# Mutating a minibinder against a DUF1684 domain-containing protein

The target is a DUF1684 domain-containing protein from Actinomycetes: MYEPDPRWVREGRFLPFDTPRPVTVGPAVEGLEHVYDSPGQIEFEPAGTRHRLTAFNGSAPGSLMVLFTDRTSGVTTYAANRSLQIAAPDAEGRVTIDFNRAGNLPCAYTDLATCPLPPAENRLPIAVEAGEKIPLERAGRP

The starting binder has 77 residues: QHHYSPNSTIMAFKDKDGNEISFVVPGMDEGLQESELRRIFLDFAREMEEKAPQYSAAELRRKIDEFMRKLEEVRNR

Predicted structure:
Amino acid sequence: MYEPDPRWVREGRFLPFDTPRPVTVGPAVEGLEHVYDSPGQIEFEPAGTRHRLTAFNGSAPGSLMVLFTDRTSGVTTYAANRSLQIAAPDAEGRVTIDFNRAGNLPCAYTDLATCPLPPAENRLPIAVEAGEKIPLERAGRP
Amino acid sequence: QHHYSPNSTIMAFKDKDGNEISFVVPGMDEGLQESELRRIFLDFAREMEEKAPQYSAAELRRKIDEFMRKLEEVRNR
Repeated sequence: MYEPDPRWVREGRFLPFDTPRPVTVGPAVEGLEHVYDSPGQIEFEPAGTRHRLTAFNGSAPGSLMVLFTDRTSGVTTYAANRSLQIAAPDAEGRVTIDFNRAGNLPCAYTDLATCPLPPAENRLPIAVEAGEKIPLERAGRP
Repeated sequence: QHHYSPNSTIMAFKDKDGNEISFVVPGMDEGLQESELRRIFLDFAREMEEKAPQYSAAELRRKIDEFMRKLEEVRNR
């Protein structure tokens, strides 16, 4: 884990689609794509540059989930993705994006599991130096 | 009954005869940062990494079912 850093708690906006939009999420293994409905996108501006993340429905009503990579991916954090749960937007569409809570899926811990790959727009061109790093259990194995 | 979600993962193993067996690990809101879920998952993964090529397809399915029951038990607490 990175040390929690309040600079990685971001305010953003949820930009809903008029109707749920199908988004292809490819597995790390060729030929096993899945299509999921996206309720919309999350917009935020780290360091003054606007980014949009395509969101998916979370498990709680109105909550969202984002799969992403960033410039730490494959360096200090797991290469294929990290996942982030986001509470339901408020009445004005505001969300809090706490990258300190970005975490690994099971595929980060074993080669037996295939990860979903984030949509191309969720490949952030910044280094998100927060949240879970490459698991020690994987990093300690050949 | 269960549907894929973007945070679900697919696990796959080859049995002793080279047949591939796969299943979906459902998404977990807590992720594997919760220590009991992490331990259950890592114990299963390490056993399968070591022993899956020694098991028949039926044995693998039984192991998968046991793993899924352990996960469900913790998630329902």

All structures and binding changes here are computational predictions, not experimental observations.

At the site, the binder's first strand pairs with a target loop, Ile10 and Ala12 making backbone hydrogen bonds to target Thr114 and Leu112. Binder Leu32, Phe41, Leu42 and Ala45, from the first and second helices, cover target Pro106, Tyr109 and Thr110. In the binder's N-terminal loop, Pro6 rests against target Tyr36, Phe56 and Met65. Each trial mutates the baseline, meaning the best design so far.

## Trial 1: A12E and F41I

After A12E and F41I, the binder is predicted to lose affinity relative to the baseline. Glu12 keeps the backbone bond to target Leu112. In the second helix, Ile41 still reaches target Pro106 but not Thr110, so the smaller, branched side chain may cover this patch less well.

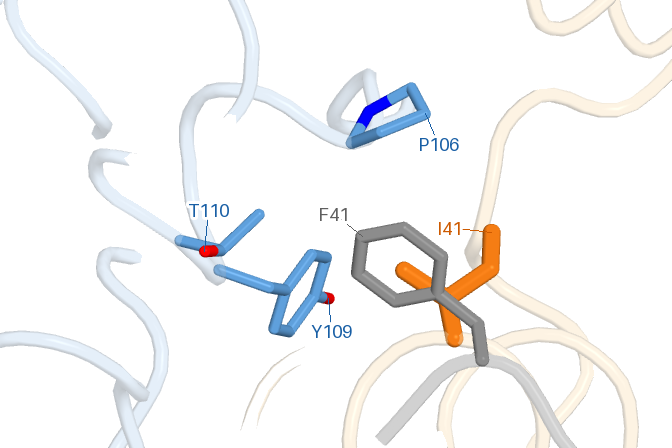
F41I beside target Pro106, Tyr109 and Thr110, with the old side chain gray, the new one orange and target residues blue. Throughout, dashed lines are the polar contacts of just the one model drawn; the text goes by what most predictions agree on, which may be fewer bonds.

## Trial 2: R38G and A45G

Adding R38G and A45G should make binding weaker. The binder gives up Arg38's salt bridge to target Glu137 and most of Ala45's contact with target Thr110. The flexible glycines may also loosen the second helix.

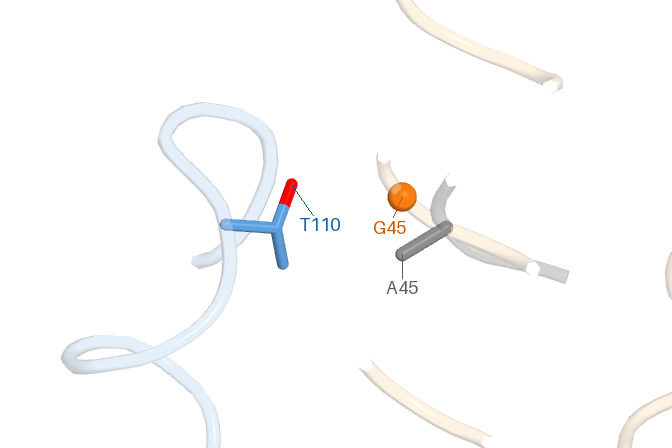
A45G beside target Thr110.

## Trial 3: S5D and P6Y

I'd call S5D with P6Y neutral for predicted binding. Tyr6 lies against target Tyr36, Phe56 and Met65 as proline did, while Asp5 loses the backbone hydrogen bond to target Tyr36. New contacts from binder Glu30 and Gln33 may compensate. The baseline stays.

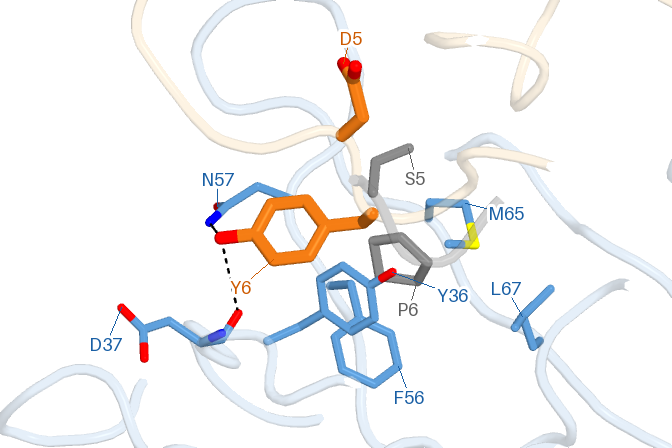
P6Y and S5D near target Tyr36, Phe56, Asn57 and Met65.

## Trial 4: M11W and R46Y

With M11W and R46Y, computed affinity roughly matches the baseline, and neither is kept. On the strand, Trp11 adds target Pro106 and Thr110 to methionine's contacts, but binder Phe41 loses its contact with that threonine, perhaps an even trade. Binder position 46 only grazes the target with either side chain.

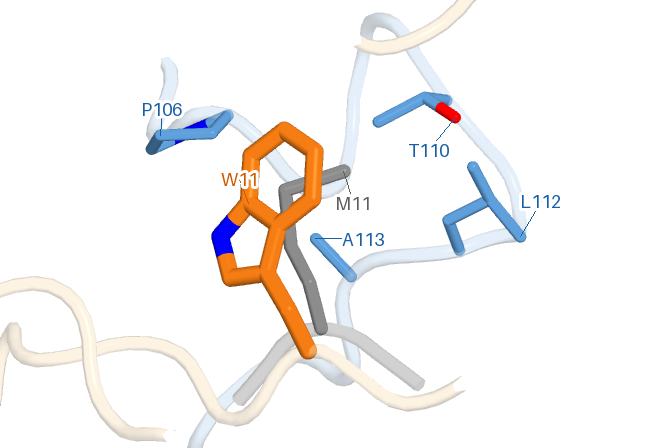
M11W among target Pro106, Thr110, Leu112 and Ala113.

## Trial 5: I10F and G27N

After I10F and G27N, the binder is expected to gain affinity, and both enter the baseline. Phe10 preserves the backbone bond to target Thr114. In a binder loop, Asn27 meets target Leu105 where glycine had no lasting contact, which may help. Binder Arg38 also switches its salt bridge from target Glu137 to Glu132 and leans on target Tyr109, so the credit is hard to assign.

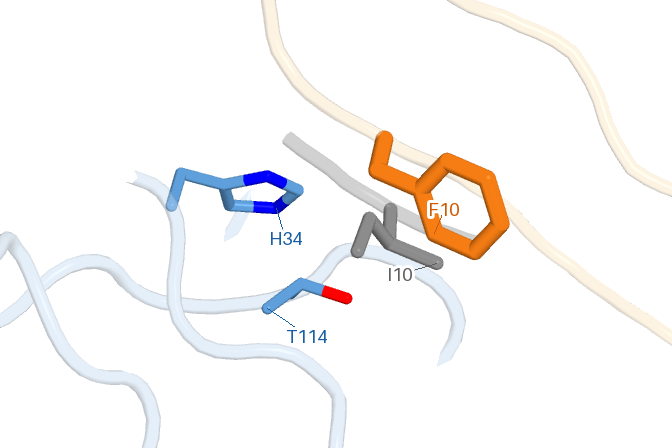
I10F with target His34 and Thr114.

## Trial 6: G31A and E34N

Adding G31A and E34N should tighten binding, and both are carried forward. Neither position holds a contact with the target before or after, so direct contacts don't explain the gain. Alanine may steady the first helix, since it favors helical geometry more than glycine does.

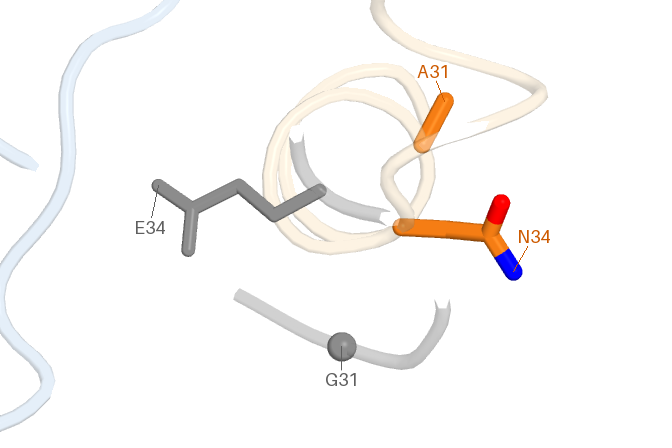
E34N and G31A, with no target residue near enough to draw.

## Trial 7: S5D and M48Y

I'd call S5D with M48Y a heavy loser for predicted binding. In this baseline, binder Ser5 hydrogen-bonds to the backbone of target Asn57. Aspartate loses that bond, and binder Pro6 slips off target Met65 and Leu67. Tyr48, like methionine, only brushes target Leu112. I suspect the loop, although S5D was tolerated alongside P6Y, before the serine had this partner.

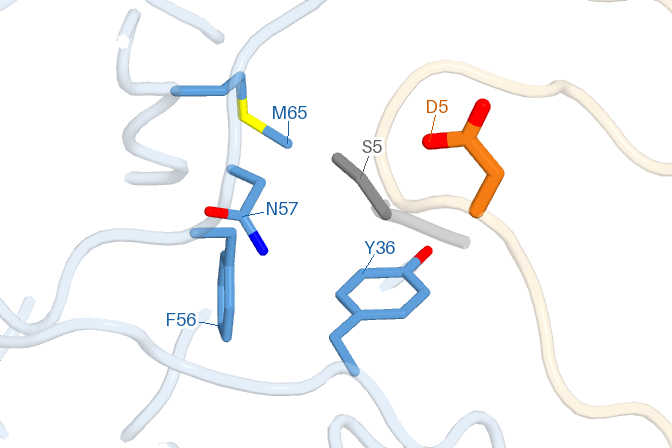
S5D near target Tyr36, Phe56, Asn57 and Met65.

## Trial 8: F10H and L60N

With F10H and L60N, modelled affinity rises, and this becomes the baseline. His10 retains phenylalanine's packing against target His34 and the backbone bond to Thr114, while its polar ring adds a hydrogen bond to target Tyr36. That is a plausible cause, though Asn60, off the interface in the binder's third helix, could contribute.

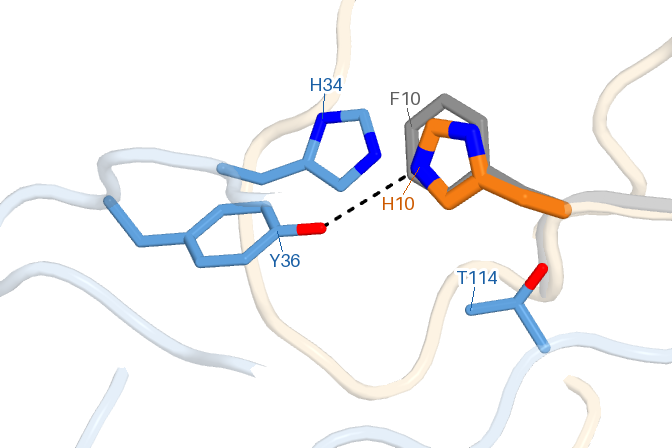
F10H with target His34, Tyr36 and Thr114.

## Trial 9: T9W and M48V

After T9W and M48V, predicted affinity falls sharply. On the strand, Trp9 keeps target Pro106 and adds Leu105, while Val48 settles against target Leu112. However, binder Ser5 loses its bond to target Asn57, and Pro6 leaves target Leu67 and Pro116. The bulky indole may displace the neighboring loop.

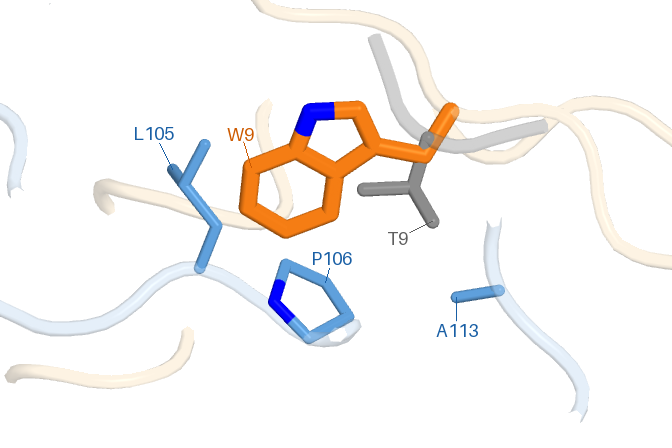
T9W near target Leu105, Pro106 and Ala113.

## Trial 10: H10E and D29H

Adding H10E and D29H should make binding much weaker. Glu10 keeps the strand pairing and hydrogen-bonds to target His34, but gives up the ring packing and the bond to target Tyr36. In the first helix, residue 29 moves from target Gln85 to Leu105 and Pro106, and binder Gln33 loses its bond to that glutamine. Either mutation could be responsible.

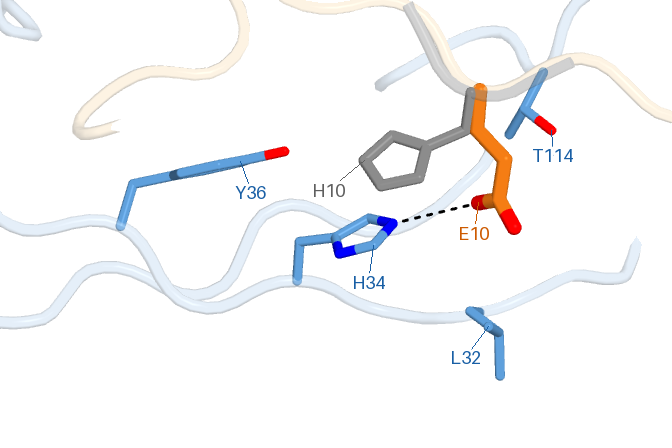
H10E among target Leu32, His34, Tyr36 and Thr114.

## Trial 11: P6F and F41M

I'd expect P6F with F41M to be a loser by a wide margin. Phe6 keeps proline's partners and adds target Val25, yet binder Ser5 and Asn7 lose their hydrogen bonds, perhaps because the loop shifts around the larger ring. Met41 trades target Pro106 and Thr110 for Tyr109, leaving the patch phenylalanine covered.

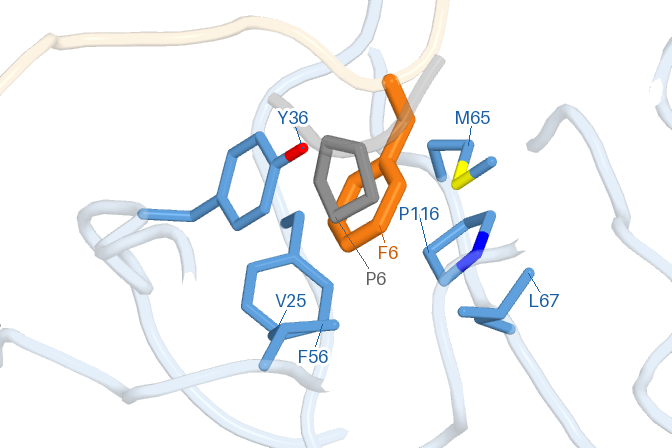
P6F among target Val25, Tyr36, Phe56, Met65, Leu67 and Pro116.

## Trial 12: S5W and A45H

With S5W and A45H, computed affinity drops below the baseline. Trp5 exchanges the bond to target Asn57 for packing against target His34, Tyr36, Thr114 and Pro116. His45 keeps target Thr110 and adds Tyr109. The extra bulk apparently costs more than it returns, as binder His10 loses target His34 and binder Gln33 loses target Gln85.

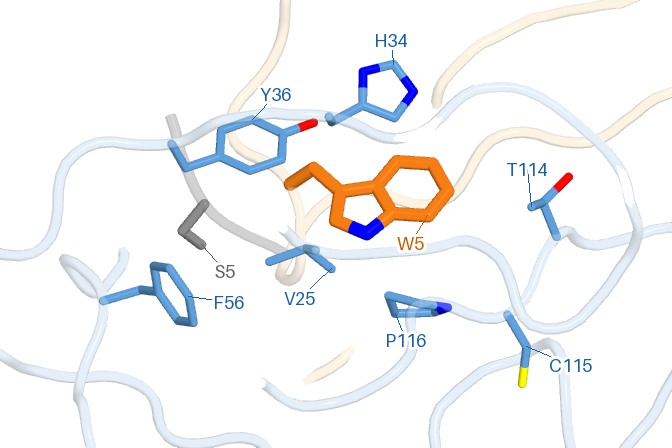
S5W near target His34, Tyr36, Thr114 and Pro116.

## Trial 13: H3R and E30D

After H3R and E30D, the binder is predicted to lose affinity. Both positions were marginal, and now Arg3 forms a salt bridge with target Asp37 while Asp30 rests on target Gln85. Losses elsewhere may outweigh these gains, including binder Arg38's bridge to target Glu132 and Gln33's bond to target Gln85.

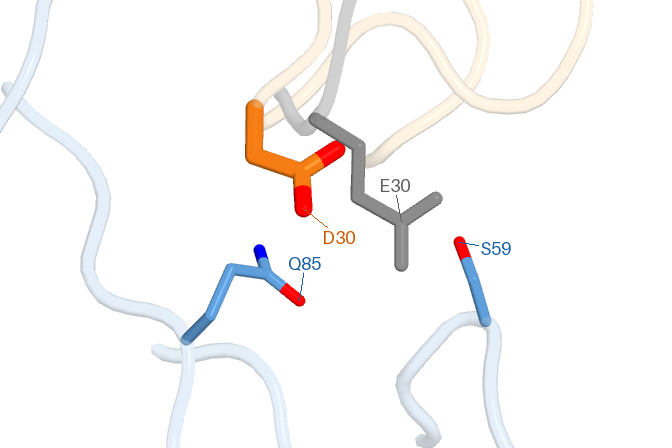
E30D with target Ser59 and Gln85.

## Trial 14: M11L and F41A

Adding M11L and F41A should weaken binding. Leu11 covers target Leu112 and Ala113 just as methionine did. Ala41 is too short to reach target Pro106 and Thr110, making the missing aromatic ring the likelier cause.

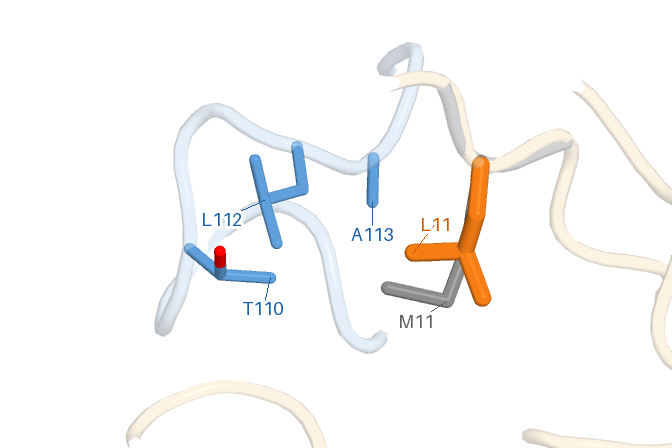
M11L beside target Thr110, Leu112 and Ala113.

## Trial 15: F13Y and M48Q

I'd call F13Y with M48Q neutral in the prediction, so the baseline stands. Tyr13 lies against target Leu112 as phenylalanine did, and Gln48 remains at that leucine's fringe. This edge of the interface seems to tolerate added polarity without rewarding it.

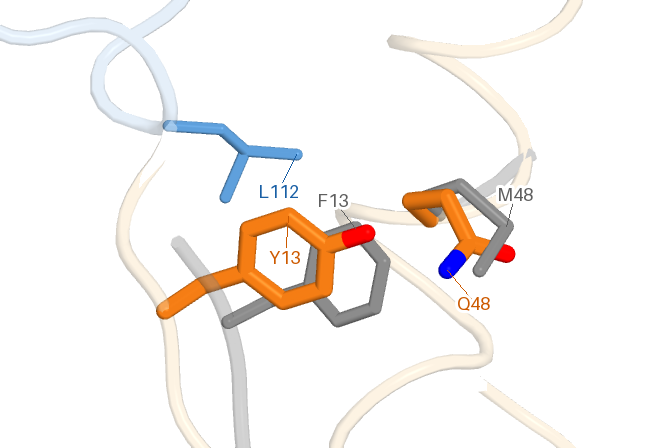
F13Y and M48Q around target Leu112.

## Trial 16: A12E and E30T

With A12E and E30T, predicted affinity decreases. Thr30 moves onto target Gln85 as binder Asp29 comes off it. Glu12 again preserves the backbone bond to target Leu112. Both trials containing A12E fare worse, so the charge may be unwelcome, but its contacts don't show why.

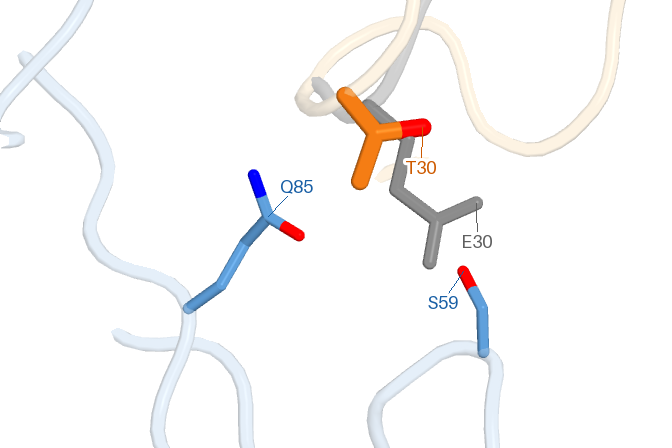
E30T with target Ser59 and Gln85.

## Trial 17: D29Q and F41M

After D29Q and F41M, a large loss of affinity is expected. The longer Gln29 leaves target Gln85 for Leu105 and Pro106, and the binder's hydrogen bonds from Asn7 and Asn27 to target Ser59 disappear, as does Gln33's to target Gln85. Met41 keeps target Pro106 but swaps Thr110 for Tyr109, again suggesting that a flexible chain replaces the ring poorly.

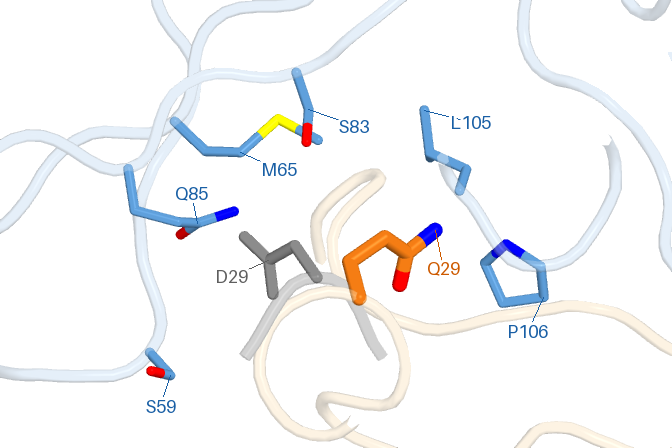
D29Q near target Ser59, Gln85, Leu105 and Pro106.

## Trial 18: D29H and P53S

Adding D29H and P53S should make binding weaker. His29 keeps target Gln85, adds Met65 and Leu105, and hydrogen-bonds to target Ser83. Yet the same bonds from binder Asn7, Asn27 and Gln33 vanish, suggesting that a larger residue disturbs this polar network. Binder position 53 stays off the target, though an effect on the fold is possible.

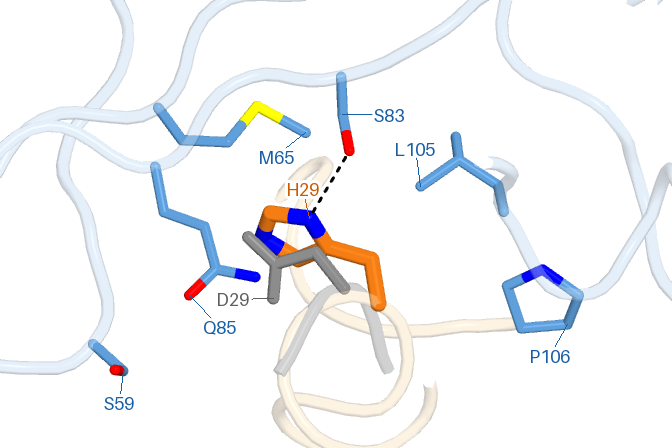
D29H among target Ser59, Met65, Ser83, Gln85 and Leu105.

## Trial 19: M28S and Q33N

I'd call M28S with Q33N a severe loser for modelled binding. Both shorten side chains on the first helix. Ser28 scarcely reaches target Pro106, which methionine covered. Asn33 retains an amide but loses glutamine's hydrogen bonds to target Gln85 and Arg101, probably for lack of reach.

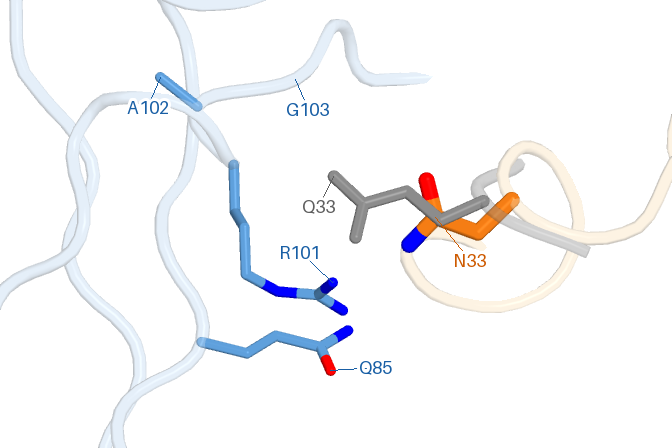
Q33N near target Gln85, Arg101, Ala102 and Gly103.

## The final design

The best design comes from trial 8. It carries I10H, G27N, G31A, E34N and L60N relative to the start and is predicted to bind far better.

Its sequence is: QHHYSPNSTHMAFKDKDGNEISFVVPNMDEALQNSELRRIFLDFAREMEEKAPQYSAAENRRKIDEFMRKLEEVRNR

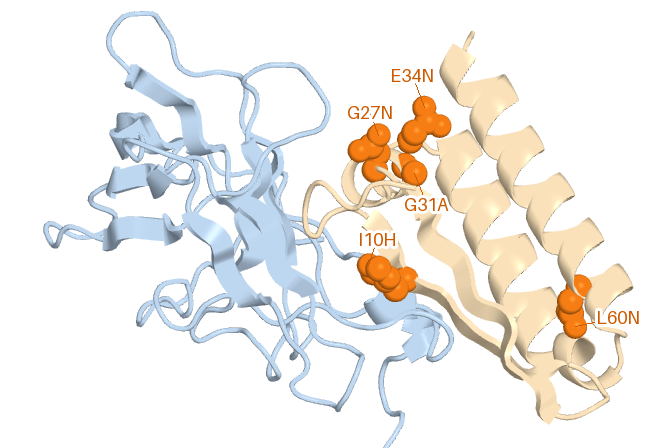
The final complex, with the target pale blue, the binder pale orange and side chains that differ from the start as orange spheres.

## What this target wants

Because mutations came in pairs, preferences at single positions are inferences. The predictions favor a binder strand paired through positions 10 and 12 with target Thr114 and Leu112. Histidine suits position 10, offering both ring packing against target His34 and a hydrogen bond to target Tyr36. They also favor hydrophobic cover: binder Met28, Leu32 and an aromatic Phe41 around target Pro106, a small Ala45 on target Thr110, and nonpolar or aromatic residues at 11 and 13 over target Leu112.

Around that core, the favored binder keeps Ser5, Pro6 and Asn7 seated by target Phe56, Asn57 and Ser59, with Asn27 also bonding to Ser59. It has a short Asp29, a helix-friendly Ala31, a Gln33 long enough to reach target Gln85 and Arg101, and a positive Arg38 facing target Glu132.

The predictions argue against glycines in the second helix, glutamate at binder positions 10 or 12, removing the ring at 41, enlarging 29, and shortening 28 and 33 together. Tryptophan at 5 or 9 also looks unpromising, since its new packing comes with the loss of established hydrogen bonds.